# Fitting a small helical binder to RsmG

A phenylalanine sits in a loop of RsmG, its greasy ring set in a site rich in lysine and arginine. RsmG, our target, is the bacterial methyltransferase that modifies guanine 527 of 16S ribosomal RNA. Every structure and every verdict on binding here comes from computation, and none from experiment.

The target sequence: MNNEFLAFINSYEDELKKYNKVHNITRLKDIKAAALDSIEILNFVEFKSGINIADIGSGAGFPAIFLAFLKRDCNFYLYEPSYKKSAFLSLIKAKFNLDNVFIKPIKVECEKDLKCDLITSRAFAKTELIVTLCNDITNDNTKFILYKGSFVKDELDCLNEYKLHERNNRIFLEFYKKDFKIITN

The starting minibinder, 63 residues long: MLSSIENSPVVKAFKKKFKEGLKKGASIDELYDLLDEFEDDLSNDAYDYAEELVNAIEYERQQ

This is the structural model for those sequences.
């Protein structure tokens, strides 16, 4: 375990607990476990230097804040329309000098000016909706990394090709936008 | 091999109360309170799924 990262988790937890007393932005109980879960994807997927990553429904920053701490050479765009949550993310960015983090206090479907290499999301929405909402910031080569669980099997019919990575009852769903089926009724 | 937990009695009970809350115009705070009521009864997998349902509603209601 990286000692610098563990110190970051501890300091982040202190800030979240203070902010949460007033603003109640999360119901997460085990912050350290959620932070460790956030970075497990790095064991399965390469985050190349210089890529643009959009995190959808960032909330209190899981997984993007923790990924951004370890991947200082990648650009992280955190889409969170809740002002209470986005203000917390801005506080964390400032306190920990996360120059590679860009807080977007808007719904992702309102973004028109960015194209992303990678999309991350946890506990936000079903796979089909996430892809649909990200249509204007993605292209065929954009990769989706969705933090899922055992319910993921109910979301796979919309994909021609995908990978599942499993660790500690977490399932990461990996696929490219080009493998998303257009489903019309 | 993945198993379906959507047929779990606890998950079905949560989904029923969640849908009833939506019909009655439940606030987002009330929906999170419902999630808290089920926390001890839901496995970690099921809790993540239930949280996802509430988060999706919060997102829909924001400008």
């Amino acid at each position: 375990m990286n000692n610098e990262f563990l110190a970051f988790i501890n300091s982040y937890e202190d800030e979240l607990k203070k902010y949460n007393k007033v603003h109640n932005i999360t119901r997460l109980k085990d912050i350290k476990a959620a932070a460790l879960d956030s970075i497990e994807i790095l064991n399965f997927v390469e985050f190349k230097s210089g890529i643009n990553i959009a995190d959808i429904g960032s909330g209190a920053g899981f997984p993007a804040i923790f990924l951004a701490f370890l991947k200082r050479d990648c650009n992280f765009y955190l889409y969170e329309p809740s002002y209470k949550k986005s203000a917390f993310l801005s506080l964390i960015k400032a306190k920990f000098n996360l120059d590679n983090v860009f807080i977007k206090p808007i719904k992702v479907e309102c973004e028109k000016d960015l194209k992303c290499d990678l999309i991350t999301s946890r506990a936000f929405a079903k796979t089909e909706l996430i892809v649909t909402l990200c249509n204007d910031i993605t292209n065929d080569n954009t990769k989706f990394i969705l933090y899922k669980g055992s319910f993921v099997k109910d979301e796979l019919d919309c994909l021609n090709e995908y990978k599942l990575h499993e660790r500690n009852n977490r399932i990461f769903l990996e696929f490219y936008k080009k493998d998303f089926k257009i489903i019309t009724n | 091999m993945l198993s379906s937990i959507e047929n779990s009695p606890v998950v079905k009970a949560f989904k029923k109360k969640f849908k009833e809350g939506l019909k009655k115009g439940a606030s987002i705070d009330e929906l999170y309170d419902l999630l808290d009521e089920f926390e001890d009864d839901l496995s970690n997998d099921a809790y993540d799924y239930a949280e996802e349902l509430v988060n999706a509603i919060e997102y829909e209601r924001q400008q």

That phenylalanine is the target's Phe124, and the binder's third helix lies across its loop. The second helix faces the target's Arg27 and Lys29, while the N-terminal loop and first helix meet another target ring, Phe151. Each step mutates the parent, meaning the best design so far, and is judged against it.

## The helices and the charged surface

What happens with glutamate in place of Asp48 and methionine in place of Glu52, both on the binder's third helix? The pair is predicted to boost binding, and this design becomes the parent. Asp48 forms a salt bridge with the target's Arg170, and the longer glutamate reaches Arg122 as well. Met52 gives up a salt bridge to the target's Lys148, but escapes the like charge of Glu155 and lies along the loop from Ala123 to Lys126. This step alone cannot say which mutation helps.

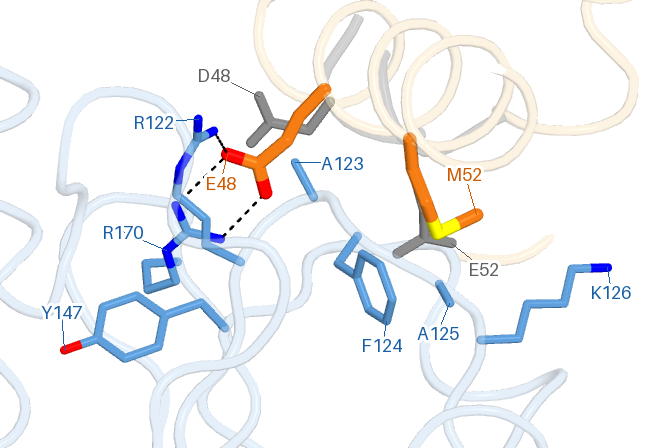
Glutamate in place of Asp48 and methionine in place of Glu52 near the target's Arg122, Phe124 and Arg170, with old side chains gray, new ones orange and target residues blue. Dashes in these pictures mark polar contacts in a single prediction; the discussion ignores those that don't recur across predictions.

How about glutamate in place of Asp36, on the second helix, with aspartate in place of Glu48? Together they are predicted to diminish binding, so the parent stays. Binder position 36 still pairs with the target's Arg27, and position 48 with Arg122 and Arg170. New hydrogen bonds even appear elsewhere, leaving the loss unexplained by the contacts.

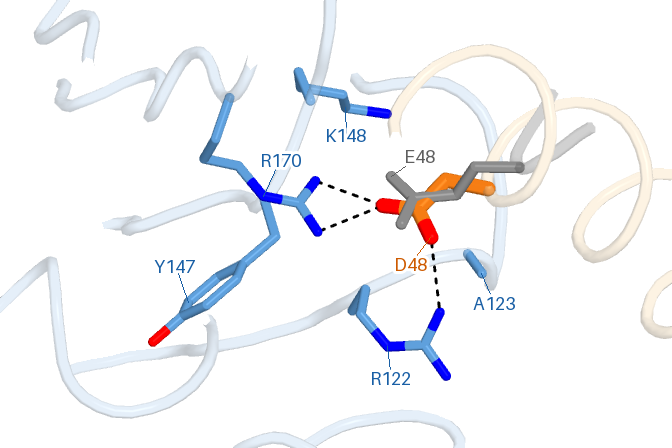
Aspartate in place of Glu48, beside the target's Arg122 and Arg170.

## The end of the third helix and the terminal loops

What comes of methionine in place of Glu6 and phenylalanine in place of Tyr59? Predicted binding diminishes sharply. In the binder's N-terminal loop, Met6 keeps touching the target's Phe151 and removes a like charge near Asp154. The binder's Tyr59 nestles among the target's Pro81, Lys107, Glu109, Phe124 and Leu133, hydrogen bonding to Glu109 and the backbone of Val108. Phenylalanine lacks the hydroxyl and loses those bonds, along with the Pro81 contact and a bond from its own backbone to Lys107. That is the likelier cause, though the mutations are not separated.

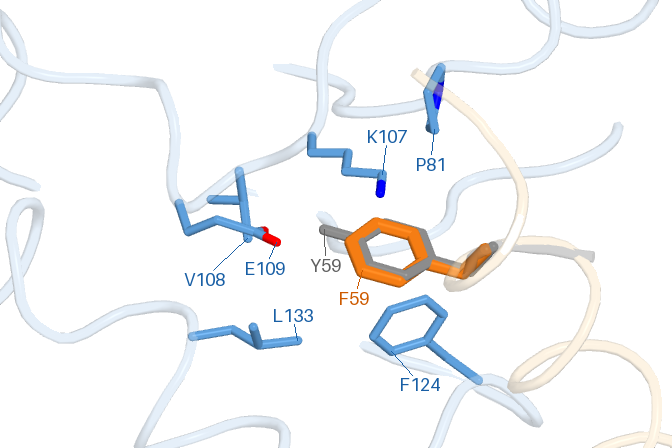
Phenylalanine in place of Tyr59, among the target's Pro81, Val108, Glu109 and Phe124.

And lysine in place of Leu2, with arginine in place of Glu58? This combination is predicted to diminish binding. The binder's Glu58 has a salt bridge to the target's Lys85, and arginine sets a positive charge there instead. Lys2 only grazes the target's Asp154, where leucine rests against Ser150 and Lys153. Repulsion is a plausible cause, although some packing elsewhere also disappears.

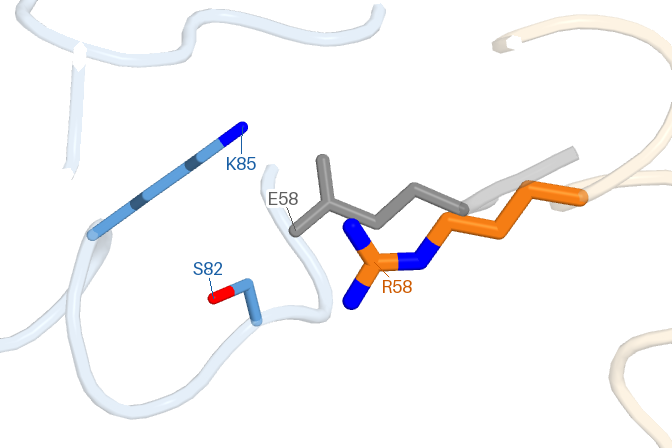
Arginine in place of Glu58, near the target's Ser82 and Lys85.

What do valine in place of Ile5 and asparagine in place of Gln62 do? They leave predicted binding about level, and neither is kept. Each shortens a side chain in a terminal loop while preserving its character. Val5 still meets the target's Phe151, and Asn62 loses the target's Ser82 but retains Pro81 and its backbone bond to Lys107.

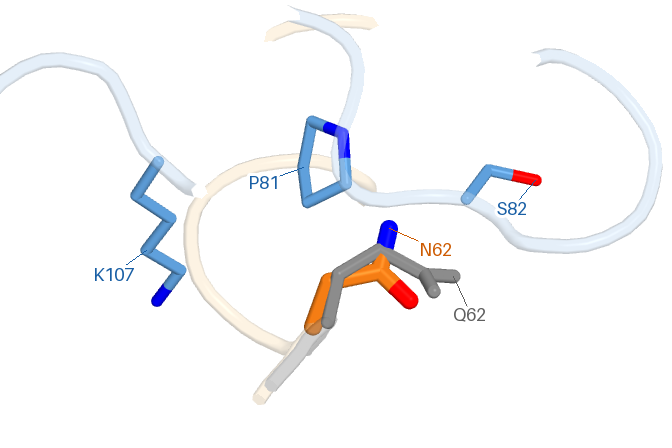
Asparagine in place of Gln62, by the target's Pro81, Ser82 and Lys107.

How does the binder fare with glutamine in place of Leu2 and aspartate in place of Tyr59? The change is predicted to diminish binding greatly, and the binder can no longer be placed reliably on the target. Aspartate is too small to fill the tyrosine's space and would bring negative charge toward the target's Glu109, which may explain the result.

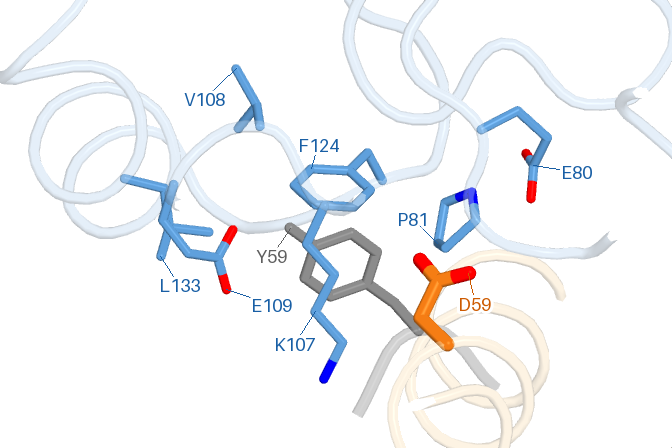
Aspartate in place of Tyr59, with the target's Lys107, Glu109 and Phe124.

What about tyrosine in place of Met52 and tryptophan in place of Gln62? These mutations are predicted to diminish binding steeply. Tyr52 touches the same target stretch, Ala123 to Lys126, and Trp62 keeps the target's Pro81, Ser82 and Lys107. The rings may be too bulky to sit comfortably, but the contacts themselves offer no explanation.

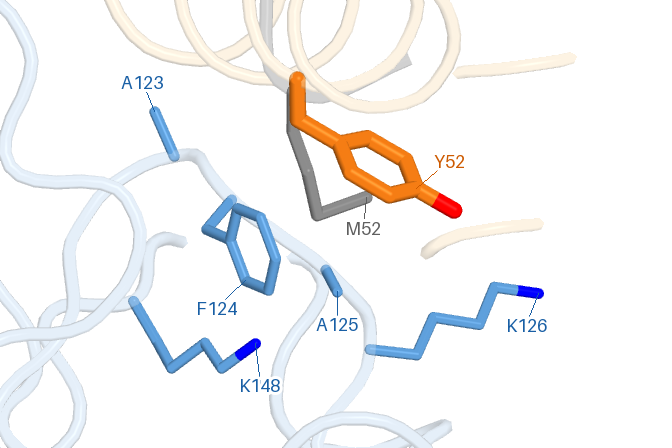
Tyrosine in place of Met52, along the target's Ala123 to Lys126.

What follows from threonine in place of Asp36, methionine in place of Tyr49 and leucine in place of Tyr59? Modelled binding is greatly diminished, and no trustworthy arrangement of the complex emerges. In the parent, these positions supply a salt bridge to the target's Arg27, a ring against Phe151 and the hydrogen-bonded ring beside Phe124. Losing any of them could contribute.

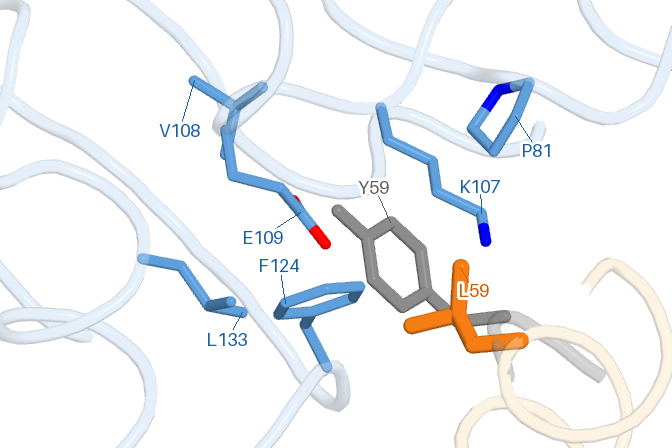
Leucine in place of Tyr59, with the target's Pro81, Glu109, Phe124 and Leu133.

## The acidic face and its flanks

What is the effect of aspartate in place of Ser4, glutamate in place of Asp36 and aspartate in place of Glu48? The trio is predicted to diminish binding. Binder position 4 has no lasting contact either way, and the other acids keep their arginine partners on the target. Again the contacts give no reason, but the same mutations at 36 and 48 have now fared poorly twice, suggesting that side-chain length matters.

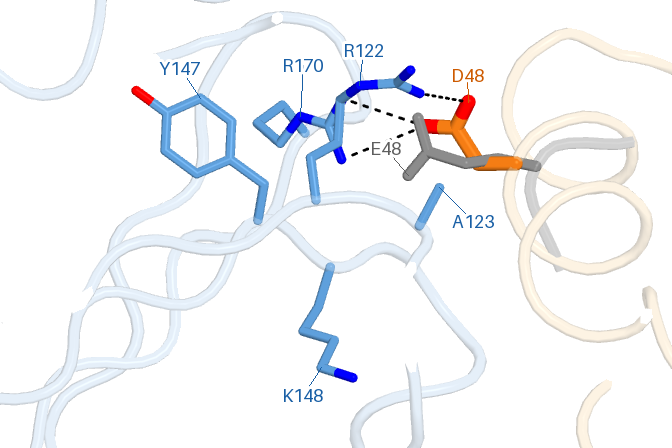
Aspartate in place of Glu48, near the target's Arg122, Lys148 and Arg170.

What does proline in place of Leu2 do alone? Predicted binding is essentially unchanged, and leucine stays. Proline leaves the target's Ser150 and Lys153 and merely brushes Asp154, which gains a hydrogen bond from the backbone of the binder's Ser3. This tip seems able to trade contacts at little cost.

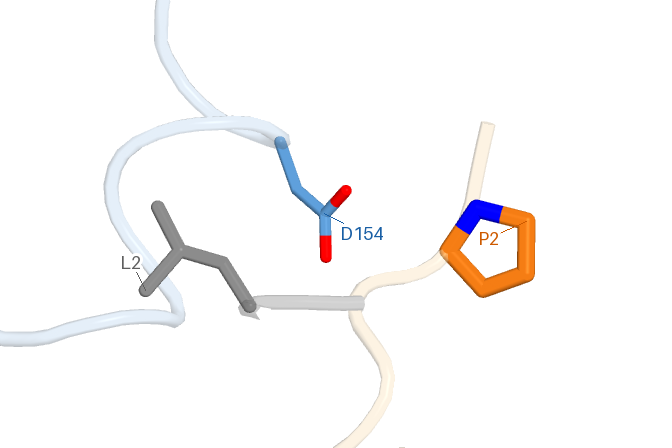
Proline in place of Leu2 near the target's Asp154, with the old binder laid onto the new pose.

How do arginine in place of Tyr32 and glutamate in place of Tyr49 play out? They are predicted to diminish binding. Arg32, on the second helix, stays against the target's Arg27 and adds a backbone hydrogen bond to it, but comes close to the positive Lys85. Glu49, on the third, stays against the target's Phe151 but nears the negative Glu155. Either pairing of like charges could be responsible.

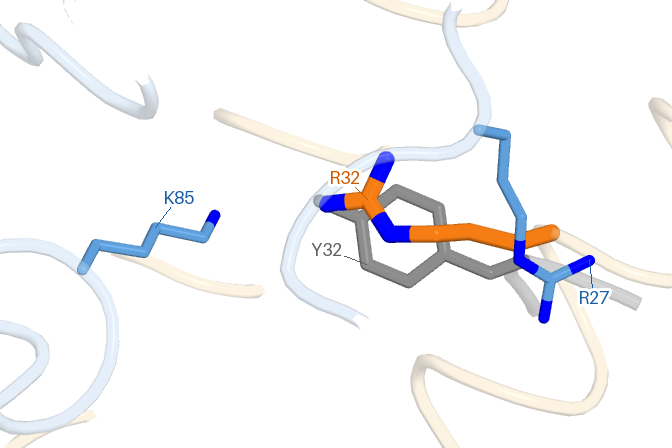
Arginine in place of Tyr32, by the target's Arg27 and Lys85.

What if glutamate returns in place of Met52? The reversal is predicted to boost binding, giving a new parent. Glu52 sheds contact with the target's Phe124 and Lys126 but regains the salt bridge to Lys148, which apparently outweighs having Glu155 nearby. The binder now differs from the start only by Glu48, so that mutation earns the credit for the first step.

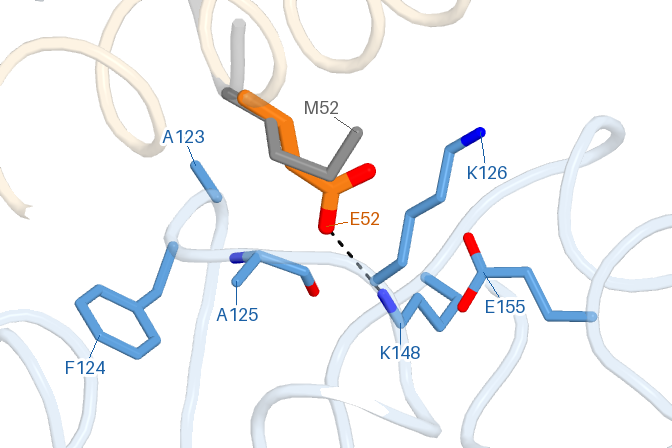
Glutamate in place of Met52, near the target's Ala125, Lys148 and Glu155.

Where do arginine in place of Ser3, valine in place of Tyr47 and aspartate in place of Glu48 lead? Predicted binding diminishes by a wide margin. Arg3 gains hydrogen bonds to the target's Ser150 and contact with Phe151, while Val47 loses a faint touch on the target's Arg27. The likeliest cost is at Asp48, which this time forms no salt bridge with the target's Arg122 or Arg170.

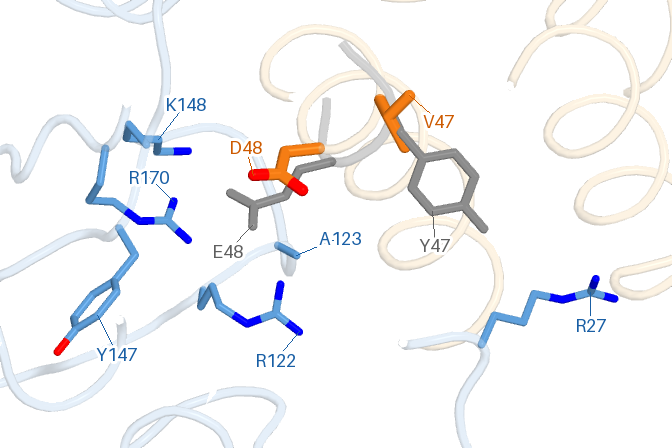
Aspartate in place of Glu48 and valine in place of Tyr47, with the target's Arg27, Arg122 and Arg170.

What of glutamate in place of Lys19 and phenylalanine in place of Tyr32? The pair is predicted to boost binding, and both carry forward. Position 19, on the first helix, has no stable contact with the target, and Phe32 leans on the target's Arg27 as tyrosine does. A backbone hydrogen bond appears between the binder's Ala56 and the target's Phe124. A more negative binder may also suit this basic site, but neither mutation is tested alone.

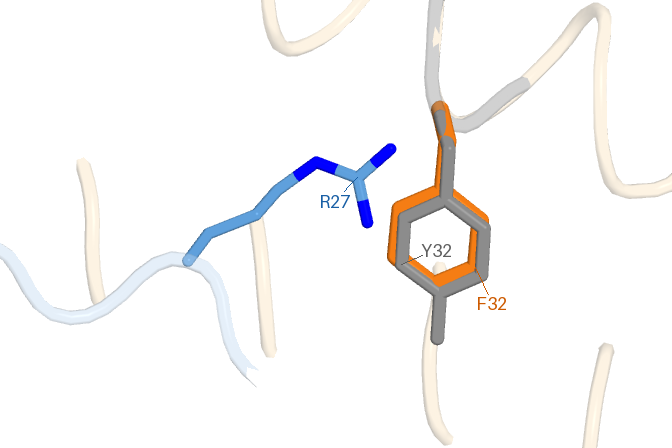
Phenylalanine in place of Tyr32, against the target's Arg27.

## The edges and the Phe124 loop

How does the N-terminal loop take histidine in place of Leu2 and glutamine in place of Ile5? Computed binding holds about steady, and the parent is retained. His2 exchanges the target's Lys153 and Leu164 for Ser150 and a backbone bond to Glu166, while Gln5 still touches the target's Phe151. The binder's Ser3 loses its bonds to the target's Ser150, so gains and losses may cancel.

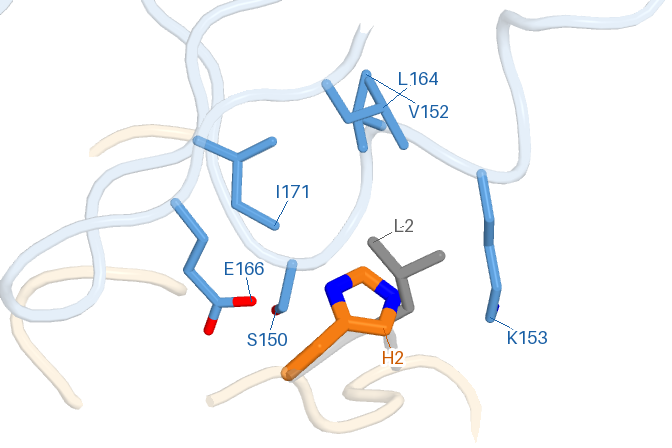
Histidine in place of Leu2, among the target's Ser150, Lys153, Leu164 and Glu166.

At the binder's other end, what happens with leucine in place of Glu60 and isoleucine in place of Gln62? Predicted binding gets a boost, and both join the parent. Glu60 only skims the target's Lys107, whereas leucine reaches Leu129. Ile62 keeps the backbone bond to the target's Lys107 and adds contact with Pro81. Moderately sized hydrophobic side chains seem to suit these nonpolar neighbours.

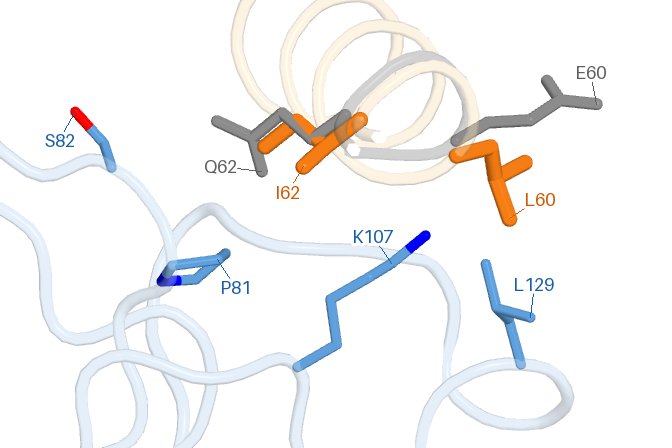
Leucine in place of Glu60 and isoleucine in place of Gln62, near the target's Pro81, Lys107 and Leu129.

What results from valine in place of Ile28, glutamine in place of Ala46 and threonine in place of Ala56? The set is predicted to boost binding and is carried forward. Val28 makes no persistent contact, and Gln46 meets the target's Phe151 as alanine does. Thr56 keeps the backbone bond to the target's Phe124, and its hydroxyl adds a bond to that residue's backbone. This is the most visible gain and may drive the result, even though the binder's Leu60 slips off the target's Leu129.

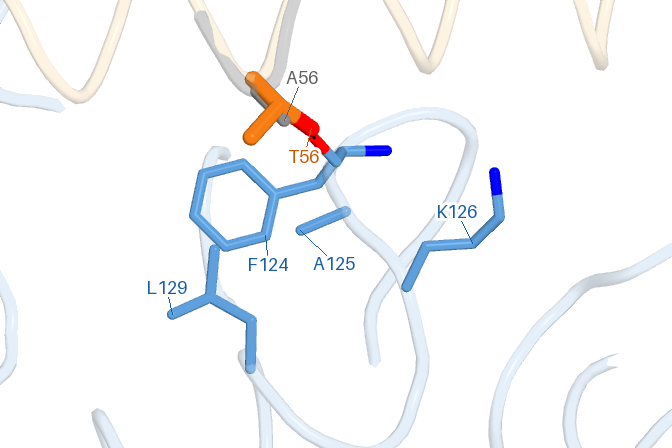
Threonine in place of Ala56, beside the target's Phe124 and Ala125.

And glutamine in place of Leu35, isoleucine in place of Glu48 and glutamate in place of Tyr59? They are predicted to diminish binding severely, so the parent stands. The model finds no dependable placement for this variant. The binder's Leu35 has only a glancing contact with the target's Arg27, so the other mutations probably matter more: isoleucine cannot form salt bridges with the target's arginines, and glutamate would replace a packed ring with a charge beside the target's Glu109.

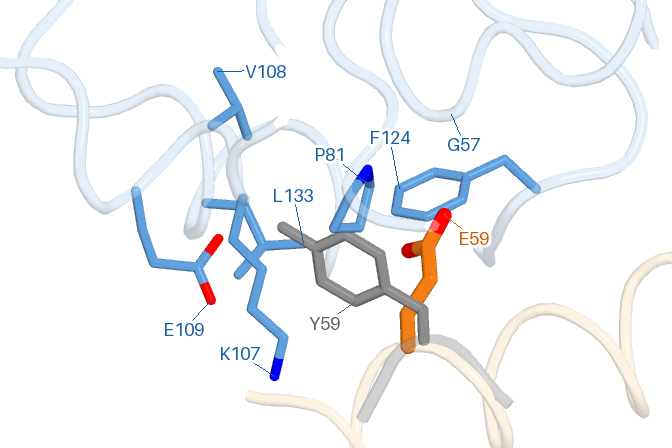
Glutamate in place of Tyr59 near the target's Lys107, Glu109 and Phe124, with the variant laid onto the earlier design's pose.

## The whole interface

The best design carries Glu19, Val28, Phe32, Gln46, Glu48, Thr56, Leu60 and Ile62. Together these mutations are predicted to boost binding greatly over the start, with a confidently modelled interface.

Its sequence: MLSSIENSPVVKAFKKKFEEGLKKGASVDELFDLLDEFEDDLSNDQYEYAEELVNTIEYLRIQ

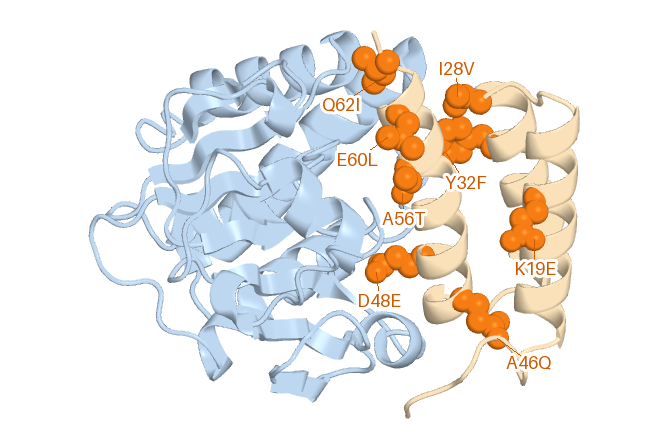
The final complex, with the target pale blue, the binder pale orange and the side chains that differ from the start as orange spheres.

The predictions favor a binder anchored by its third helix. Position 59 wants tyrosine, with its ring beside the target's Phe124 and its hydroxyl bonded to Val108 and Glu109. Every variant that replaces it fares far worse, though each carries other mutations too. Glutamate is favored over aspartate at binder position 48, facing the target's Arg122 and Arg170, and over methionine at 52, facing the target's Lys148.

Around that core, the favored design keeps acids at 36, 39 and 58 opposite the target's Arg27, Lys29 and Lys85, and rings at 32 and 49 against the target's Arg27 and Phe151. It offers a small hydroxyl-bearing side chain at 56 and aliphatic ones at 60 and 62, while positions 2 and 5 tolerate some variety. The predictions argue against positive charge near the target's Lys85, further negative charge near its Glu109 or Glu155, and large rings at binder positions 52 and 62 together.